# Nanobody substitutions against ferrous iron transport protein A

Target, ferrous iron transport protein A from Myxococcia (possibly one domain of it): MTVRLVDCRKGDRVRIVRLDAGHGASLQLIHLGLDVGHTVEVLQRSPLHGPVLVSHDGTEVAIGHGLAEKILVEKE

Starting nanobody, numbered sequentially along the chain: EVQLVESGGGLVQAGGSLRLSCVASGIIVSRYLMAWYRQPPGNERDWVATIWRSTLMYADSVKGRFTVSRDNAKNTLYLQMNSLEPEDTATYYCWDLRSDIWGQGTLVTVSS

This is the structural model for those sequences.
């Protein structure tokens, strides 16, 4: 089941399966050290358009709400 | 018990600057994700800026004008607001992710 990263709950382990956006979103993701196929754990979610915090290979990454809305994931 | 107390709000003319402070007790500001939010009159509260370890994030509407920072010795979070616009008029709130506690807010009014 594919869901948006912004809709995941704290503690979910999810795999990035695609970006639901135009050009540039892939570059933003790579700039954060992430790519399609990567698995992340959702650490925290901020309310009211705040960022989503994830862990990838033990490294904590903050993903802005706008990008996180465009990241589609599957639960593992 | 966690308490957050904002201060530094006031009336300022467009183009001016203010620095807001959020003094925390019951938490250590350097250990938690903390953020500034704002609520314009008649509108919903919305995100402004986040500080998490060395990561600083800003809403697009304030990028380049606002800076979030902290002073760990004073257990205080700051929001430096430059080049203020009338659209920045709002009550500004400090928020702590771990406790999900908000301060009572400090009013900023930007006149044209």
């Amino acid at each position: 089941m594919t869901v948006r990263l912004v809709d995941c709950r704290k503690g979910d382990r999810v795999r990035i399966v695609r970006l639901d956006a135009g050009h540039g979103a892939s570059l933003q993701l790579i700039h954060l050290g992430l790519d399609v196929g990567h698995t992340v754990e959702v650490l925290q979610r901020s309310p009211l358009h705040g960022p989503v915090l994830v862990s990838h290979d033990g490294t904590e990454v903050a993903i802005g709400h706008g990008l996180a809305e465009k990241i589609l994931v599957e639960k593992e | 018990e966690v308490q957050l107390v904002e201060s530094g709000g006031g009336l300022v003319q467009a183009g001016g600057s203010l620095r807001l402070s959020c003094v925390a007790s019951g938490i250590i500001v350097s250990r938690y994700l903390m953020a500034w939010y704002r609520q314009p009159p008649g509108n919903e509260r919305d995100w402004v800026a986040t500080i998490w370890r060395s990561t600083l994030m800003y809403a697009d509407s304030v990028k380049g004008r606002f800076t979030v920072s902290r002073d760990n010795a004073k257990n205080t979070l700051y929001l430096q607001m430059n080049s203020l616009e009338p659209e920045d008029t709002a009550t500004y709130y400090c928020w702590d992710l771990r406790s999900d506690i908000w301060g009572q807010g400090t009013l900023v009014t930007v006149s044209s």

All structures and binding effects here are computed estimates that would need checking at the bench.

## CDR2 and CDR3

With T55Y/W95Y, the binder was predicted to bind about as readily as the starting design. In CDR2, Y55 rested against target A62, which threonine had only grazed. In CDR3, Y95 kept tryptophan's contact with target P47 but lost S46. A small gain may have offset a small loss, and the starting design remained the reference.

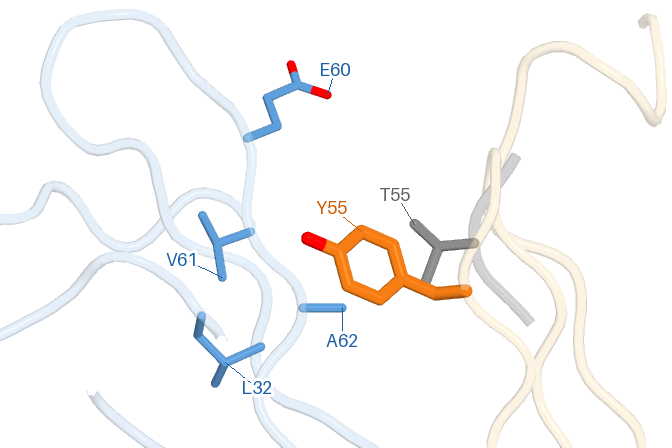
T55Y near target E60, V61 and A62, with the old side chain gray, the new one orange and target residues blue. Throughout, dashed lines are the polar contacts of just the one model drawn; the description keeps to bonds found in a majority of the models.

Predicted affinity for L97G/R98K, both in CDR3, was improved. Leucine had leaned on target Q44, whereas G97 hardly reached it. R98 had no steady partner, and K98 only brushed target K10 and Q44. Binder M57 also lost target A62, so the contacts did not explain the gain. This mutant became the reference.

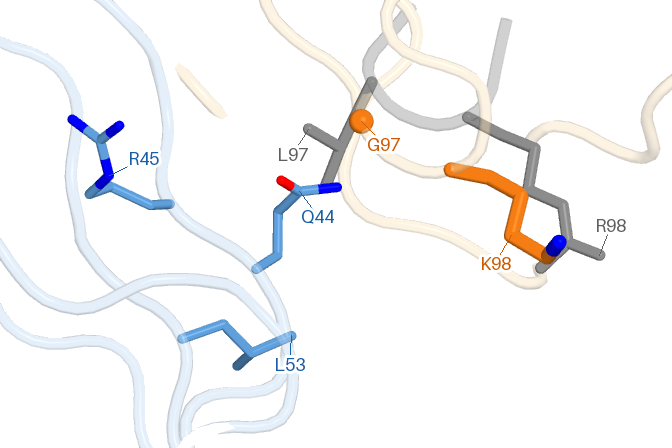
L97G/R98K beside target Q44, R45 and L53.

In this binder, W52K/G97L sharply reduced predicted binding. No reliable pose emerged, so the new contacts were unknown. W52 in CDR2 had covered target L53, E60 and V61, and lysine would be a poor substitute for that broad ring. However, leucine returned to position 97 at the same time, so the blame could not be assigned.

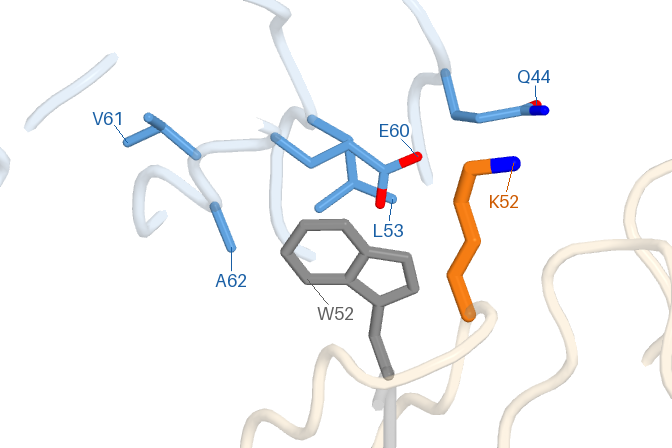
W52K with target Q44, L53, E60, V61 and A62.

When M57F was introduced in CDR2, the modelled complex was tighter. Methionine had touched only target P51, while phenylalanine spread across P51, A62 and G64. Such small residues leave a shallow surface that a flat, nonpolar ring can plausibly cover well. Binder L33 also gained side-chain contact and a backbone hydrogen bond with target Q44. F57 was carried into the reference.

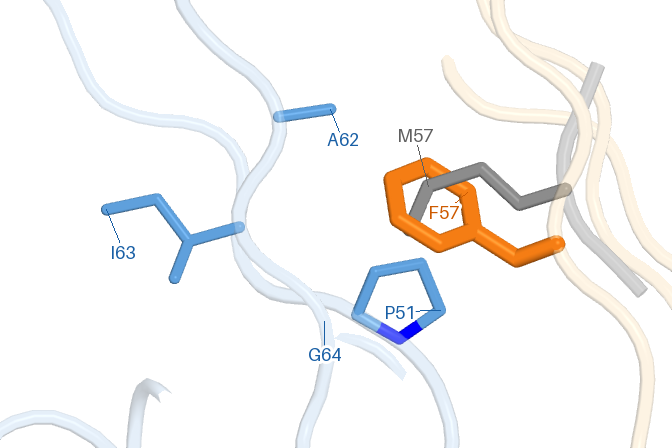
M57F against target P51, A62, I63 and G64.

## CDR1 and CDR2 along the target's strands

The call for L33H/R53Y was that predicted binding went far down. In CDR1, H33 still touched target Q44 but lost leucine's contact with L53 and the backbone hydrogen bond. In CDR2, Y53 found nothing to replace arginine's salt bridge to target E60. The binder shifted, giving up its contacts with target H49. Either substitution could have been responsible.

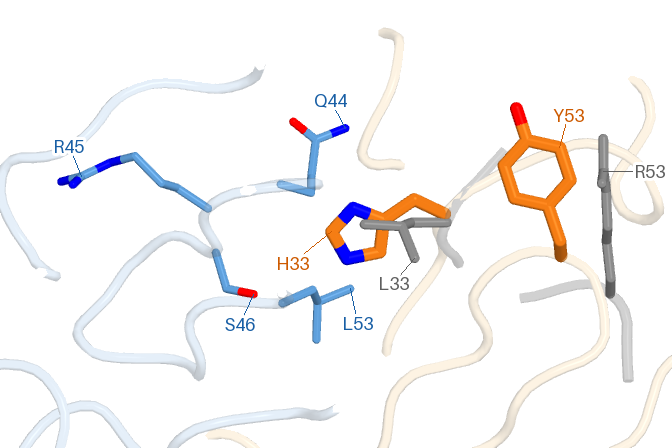
L33H/R53Y near target Q44, R45, S46 and L53, with the old binder laid onto the new pose.

For predicted binding, W52K alone was very harmful. Lysine still reached target L53 and E60, even forming a salt bridge with the latter, but it lost tryptophan's contact with A62. The binder also let go of target H49 and the L33 backbone bond to target Q44. Apparently an ion pair could not replace an aromatic face on this partly nonpolar patch.

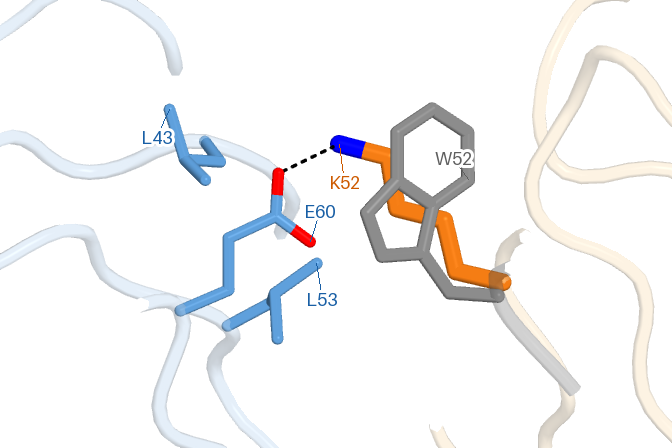
W52K near target L43, L53 and E60, with the old binder laid onto the new pose.

Carrying F57H, the binder was expected to bind much less readily. Histidine held on to target P51 but lost A62 and G64, and nearby binder W52 lost A62 too. Being aromatic was evidently not enough: the smaller, more polar ring probably covered this surface poorly and cost more to strip of water.

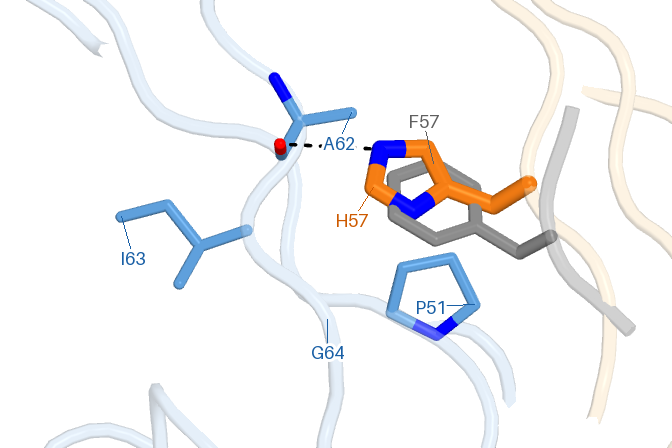
F57H against target P51, A62, I63 and G64.

Computed affinity for L33S was compromised. Serine made a hydrogen bond to target Q44, but leucine's packing against Q44 and L53 disappeared. The binder shifted much as it had with L33H/R53Y, losing target H49 and the contact between binder T50 and target P51. This single substitution suggested that leucine's nonpolar bulk helped set the binding orientation.

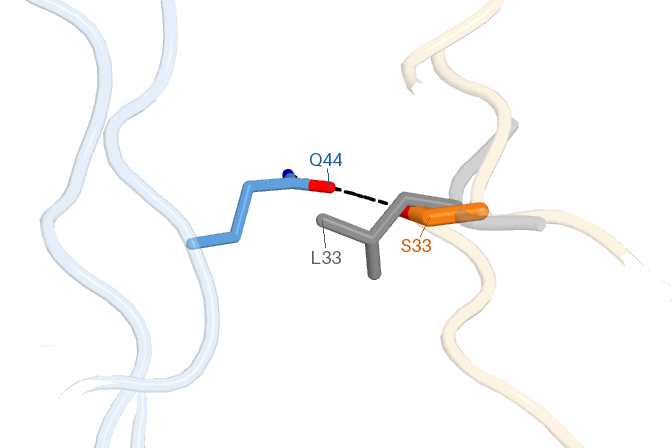
L33S beside target Q44, with the old binder laid onto the new pose.

R31S/F57Y greatly reduced predicted binding and left no trustworthy pose. R31 in CDR1 had made no lasting target contact, whereas F57 had covered target P51, A62 and G64. That made tyrosine's added hydroxyl, perhaps crowded or buried without a partner, the likelier culprit, although an indirect role for R31 could not be excluded.

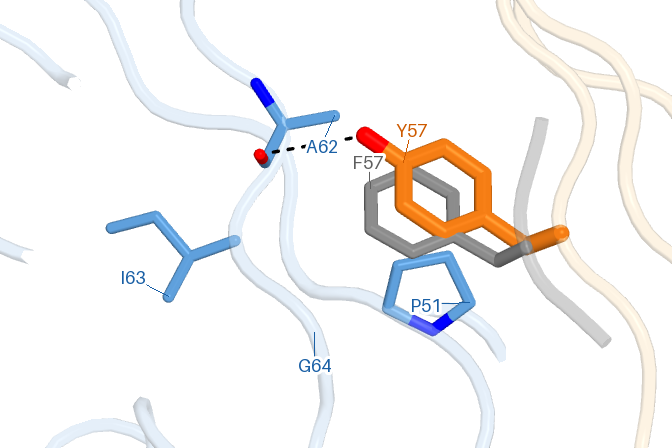
F57Y with target P51, A62, I63 and G64.

## The loops facing target Q44 and A62

With R31Y/G97N, the modelled complex was much weaker. Position 31 stayed out of steady contact. Unlike glycine, N97 pressed against target Q44 and hydrogen-bonded to both Q44 and the backbone of target R45. Meanwhile, binder L33 lost its hold on target Q44 and L53. The new bonds seemed to come at the expense of more useful CDR1 contacts.

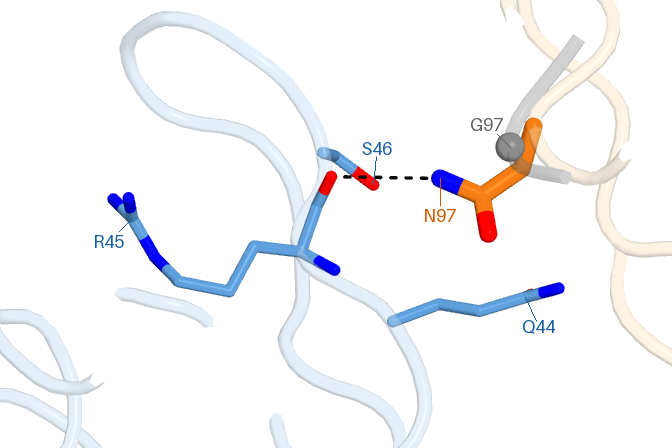
G97N beside target Q44, R45 and S46.

For F57K/D100S, predicted binding was sharply down. Lysine lay along target P51 and A62 but missed G64, and it brought a charge to an uncharged patch. In CDR3, S100 lost aspartate's faint contact with target P47. Position 57 looked the more probable cause, given its larger share of the interface, but the two were not separated.

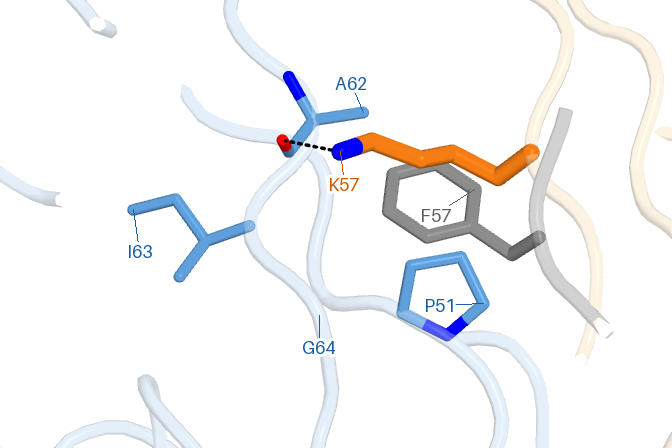
F57K against target P51, A62, I63 and G64.

W52F/D100E was beneficial for computed binding. Phenylalanine kept tryptophan's contacts with target L53, E60 and A62, so the smaller ring sufficed. E100 moved from the edge of target P47 to the fringe of K10 and R45, whose positive charges might suit it. Binder D46 lost its hydrogen bond to target H49. The contacts offered no clear source for the gain, and both substitutions joined the reference.

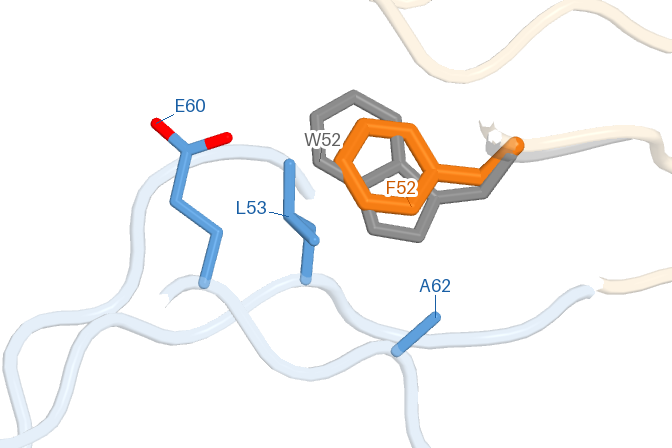
W52F against target L53, E60 and A62.

Given L33I/G97N/K98H, the binder was predicted to bind far less readily. Isoleucine still touched target Q44 and L53 but lacked the backbone bond to Q44, while N97 again hydrogen-bonded to that residue. H98 lost the backbone bond that K98 made to target K10 in the reference. The pose shifted and binder Y32 left target Q44, with no single substitution clearly at fault.

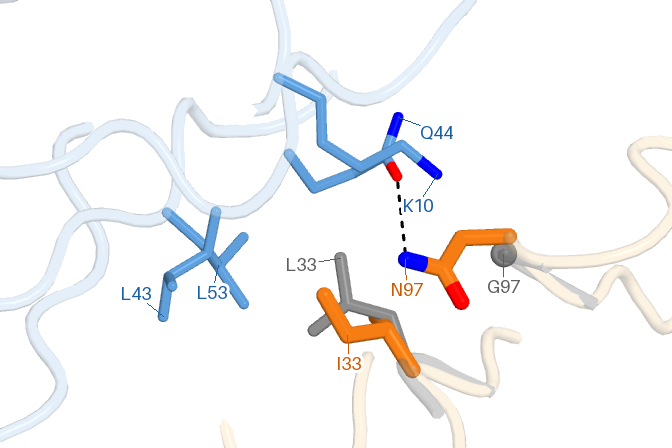
L33I/G97N near target K10, L43, Q44 and L53, with the old binder laid onto the new pose.

## CDR2 and its surroundings at target E60 and P51

Predicted affinity for R53G/F57L was lower. Glycine removed the salt bridge to target E60. Leucine retained target P51 and A62 but fell short of I63 and G64, both of which F57 reached in the reference. Binder Y32 and L33 also came away from target Q44. A nonpolar side chain without the ring's reach may have been insufficient, though R53G confounded that reading.

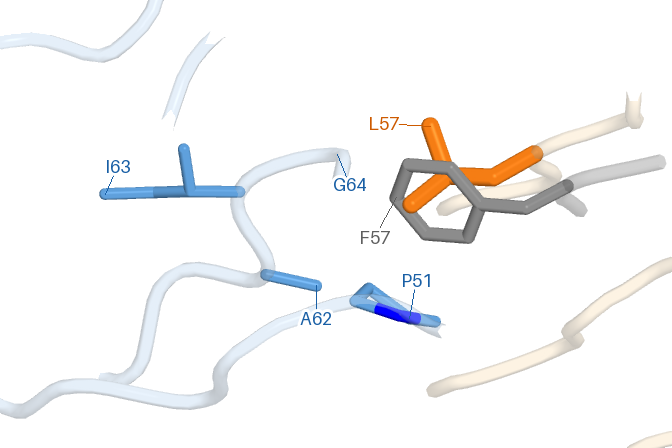
F57L against target P51, A62, I63 and G64.

In this binder, I28D/R53Q/S54T boosted predicted binding. Neither position 28 in CDR1 nor position 54 in CDR2 had a steady target contact before or after. Q53 merely skimmed target E60, so arginine's salt bridge was dispensable in this combination. The contacts did not account for the improvement. All three substitutions were carried forward as the reference.

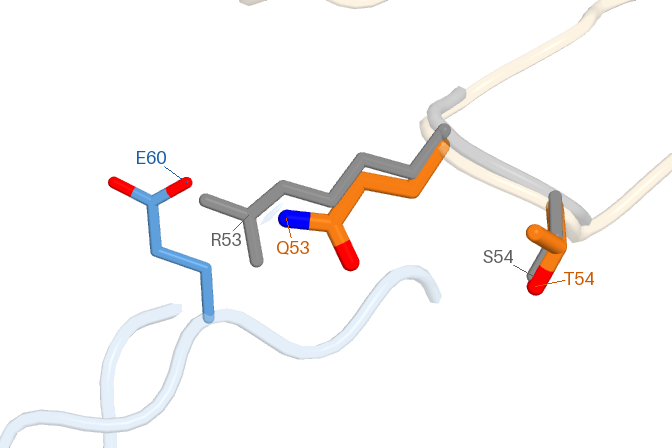
R53Q/S54T near target E60.

When L33D/T50I/F57R was introduced, the complex was predicted to be far weaker, and no dependable pose was found. L33 had touched target Q44, P51 and L53, while F57 had spanned target P51, A62, I63 and G64. Charging both nonpolar anchors was probably costly. Isoleucine also added bulk at CDR2 position 50, where threonine already met target P51.

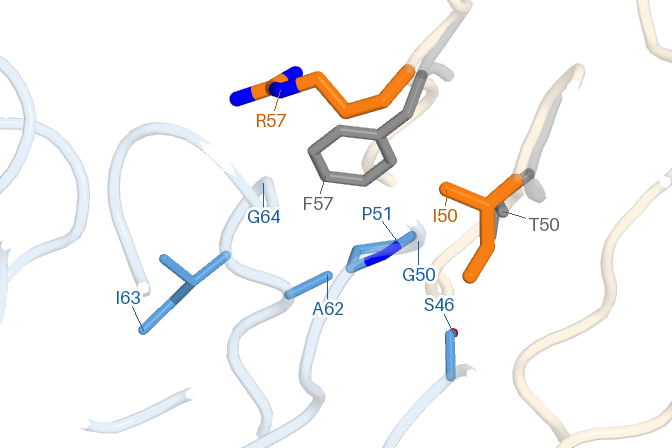
F57R/T50I near target S46, G50, P51, A62, I63 and G64, with the mutant laid onto the earlier design's pose.

## Around target Q44 and L53

The prediction for G97Y put binding far down. Where glycine had scarcely met the target, tyrosine lay against Q44 and L53 and made a backbone hydrogen bond to Q44. Binder E100 bonded to target Q44 as well, but Y32 and L33 lost it. As in the mutants containing G97N, a larger residue here appeared to compete with CDR1 for the same surface.

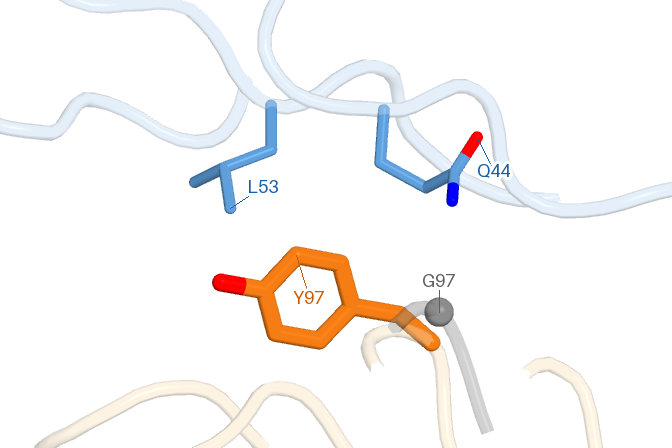
G97Y beside target Q44 and L53.

For modelled binding, Y32W/L33F/E100G was harmful. W32 touched target Q44 as tyrosine had. F33 kept leucine's contacts and extended to target V52 and A62, while binder F52 lost target E60 and A62, suggesting that one ring crowded the other. G100 also gave up glutamate's loose approach to target K10 and R45, which may have contributed.

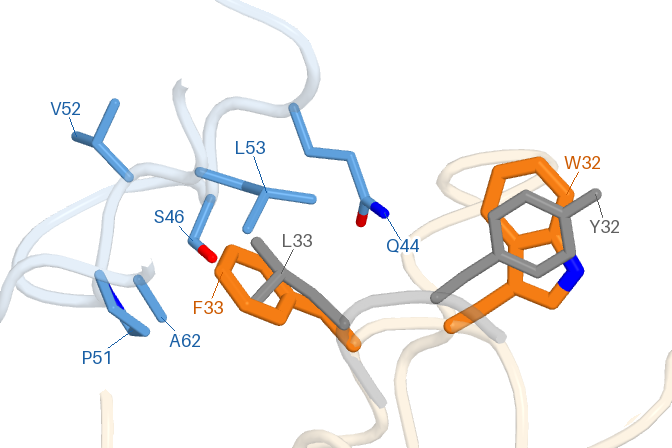
L33F/Y32W near target Q44, S46, P51, V52, L53 and A62.

With T50V/F52I, the binder was expected to bind much less readily. Valine preserved threonine's contact with target P51. Isoleucine, however, left target L53, E60 and A62 and touched L43 instead, and the binder lost contacts with target Q44 and H49. A branched side chain probably could not stand in for the flat ring, although T50V was never tested alone.

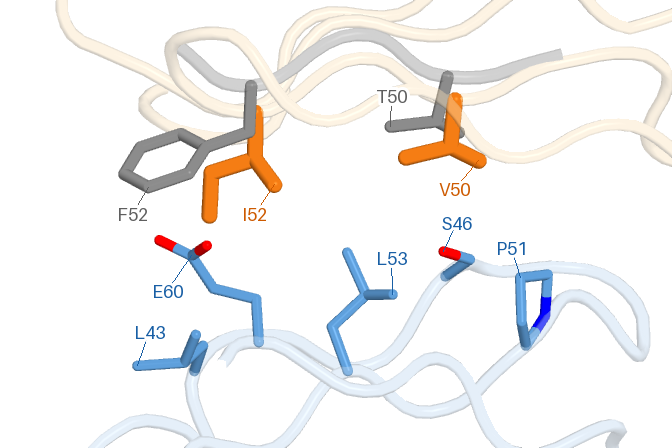
F52I/T50V near target L43, S46, P51, L53 and E60, with the old binder laid onto the new pose.

## What this target wants from a binder

The best design carried I28D/W52F/R53Q/S54T/M57F/L97G/R98K/D100E. It had a confidently modelled interface and was predicted to bind far better than the start.

Final sequence: EVQLVESGGGLVQAGGSLRLSCVASGIDVSRYLMAWYRQPPGNERDWVATIFQTTLFYADSVKGRFTVSRDNAKNTLYLQMNSLEPEDTATYYCWDGKSEIWGQGTLVTVSS

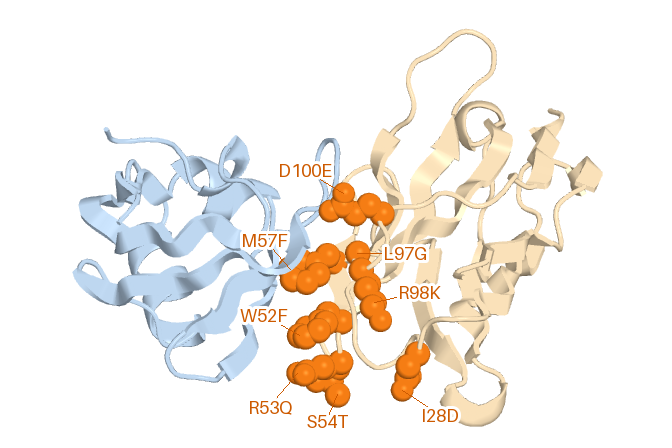
The whole final complex, with the target pale blue, the binder pale orange and side chains that differ from the start as orange spheres.

The predictions favored flat, nonpolar rings in CDR2: phenylalanine at 57 over target P51, A62, I63 and G64, and phenylalanine or tryptophan at 52 over target L53, E60 and A62. At 33 they favored leucine, touching target P51 and L53 and sharing Q44 with binder Y32. Glycine at 97 seemed to leave room for that arrangement, beside the K98 backbone bond to target K10.

Binder Y37, W47, T50, W95 and W102, mostly aromatic, held the target's S46–P51 loop. They are sensible to keep, though the framework residues Y37, W47 and W102 were never varied.

The predictions argued against charged or polar replacements at 33, 52 and 57, and against bulk at 97 that displaces CDR1. They gave little reason to chase a salt bridge to target E60 or extra hydrogen bonds to target Q44 at the cost of the nonpolar fit.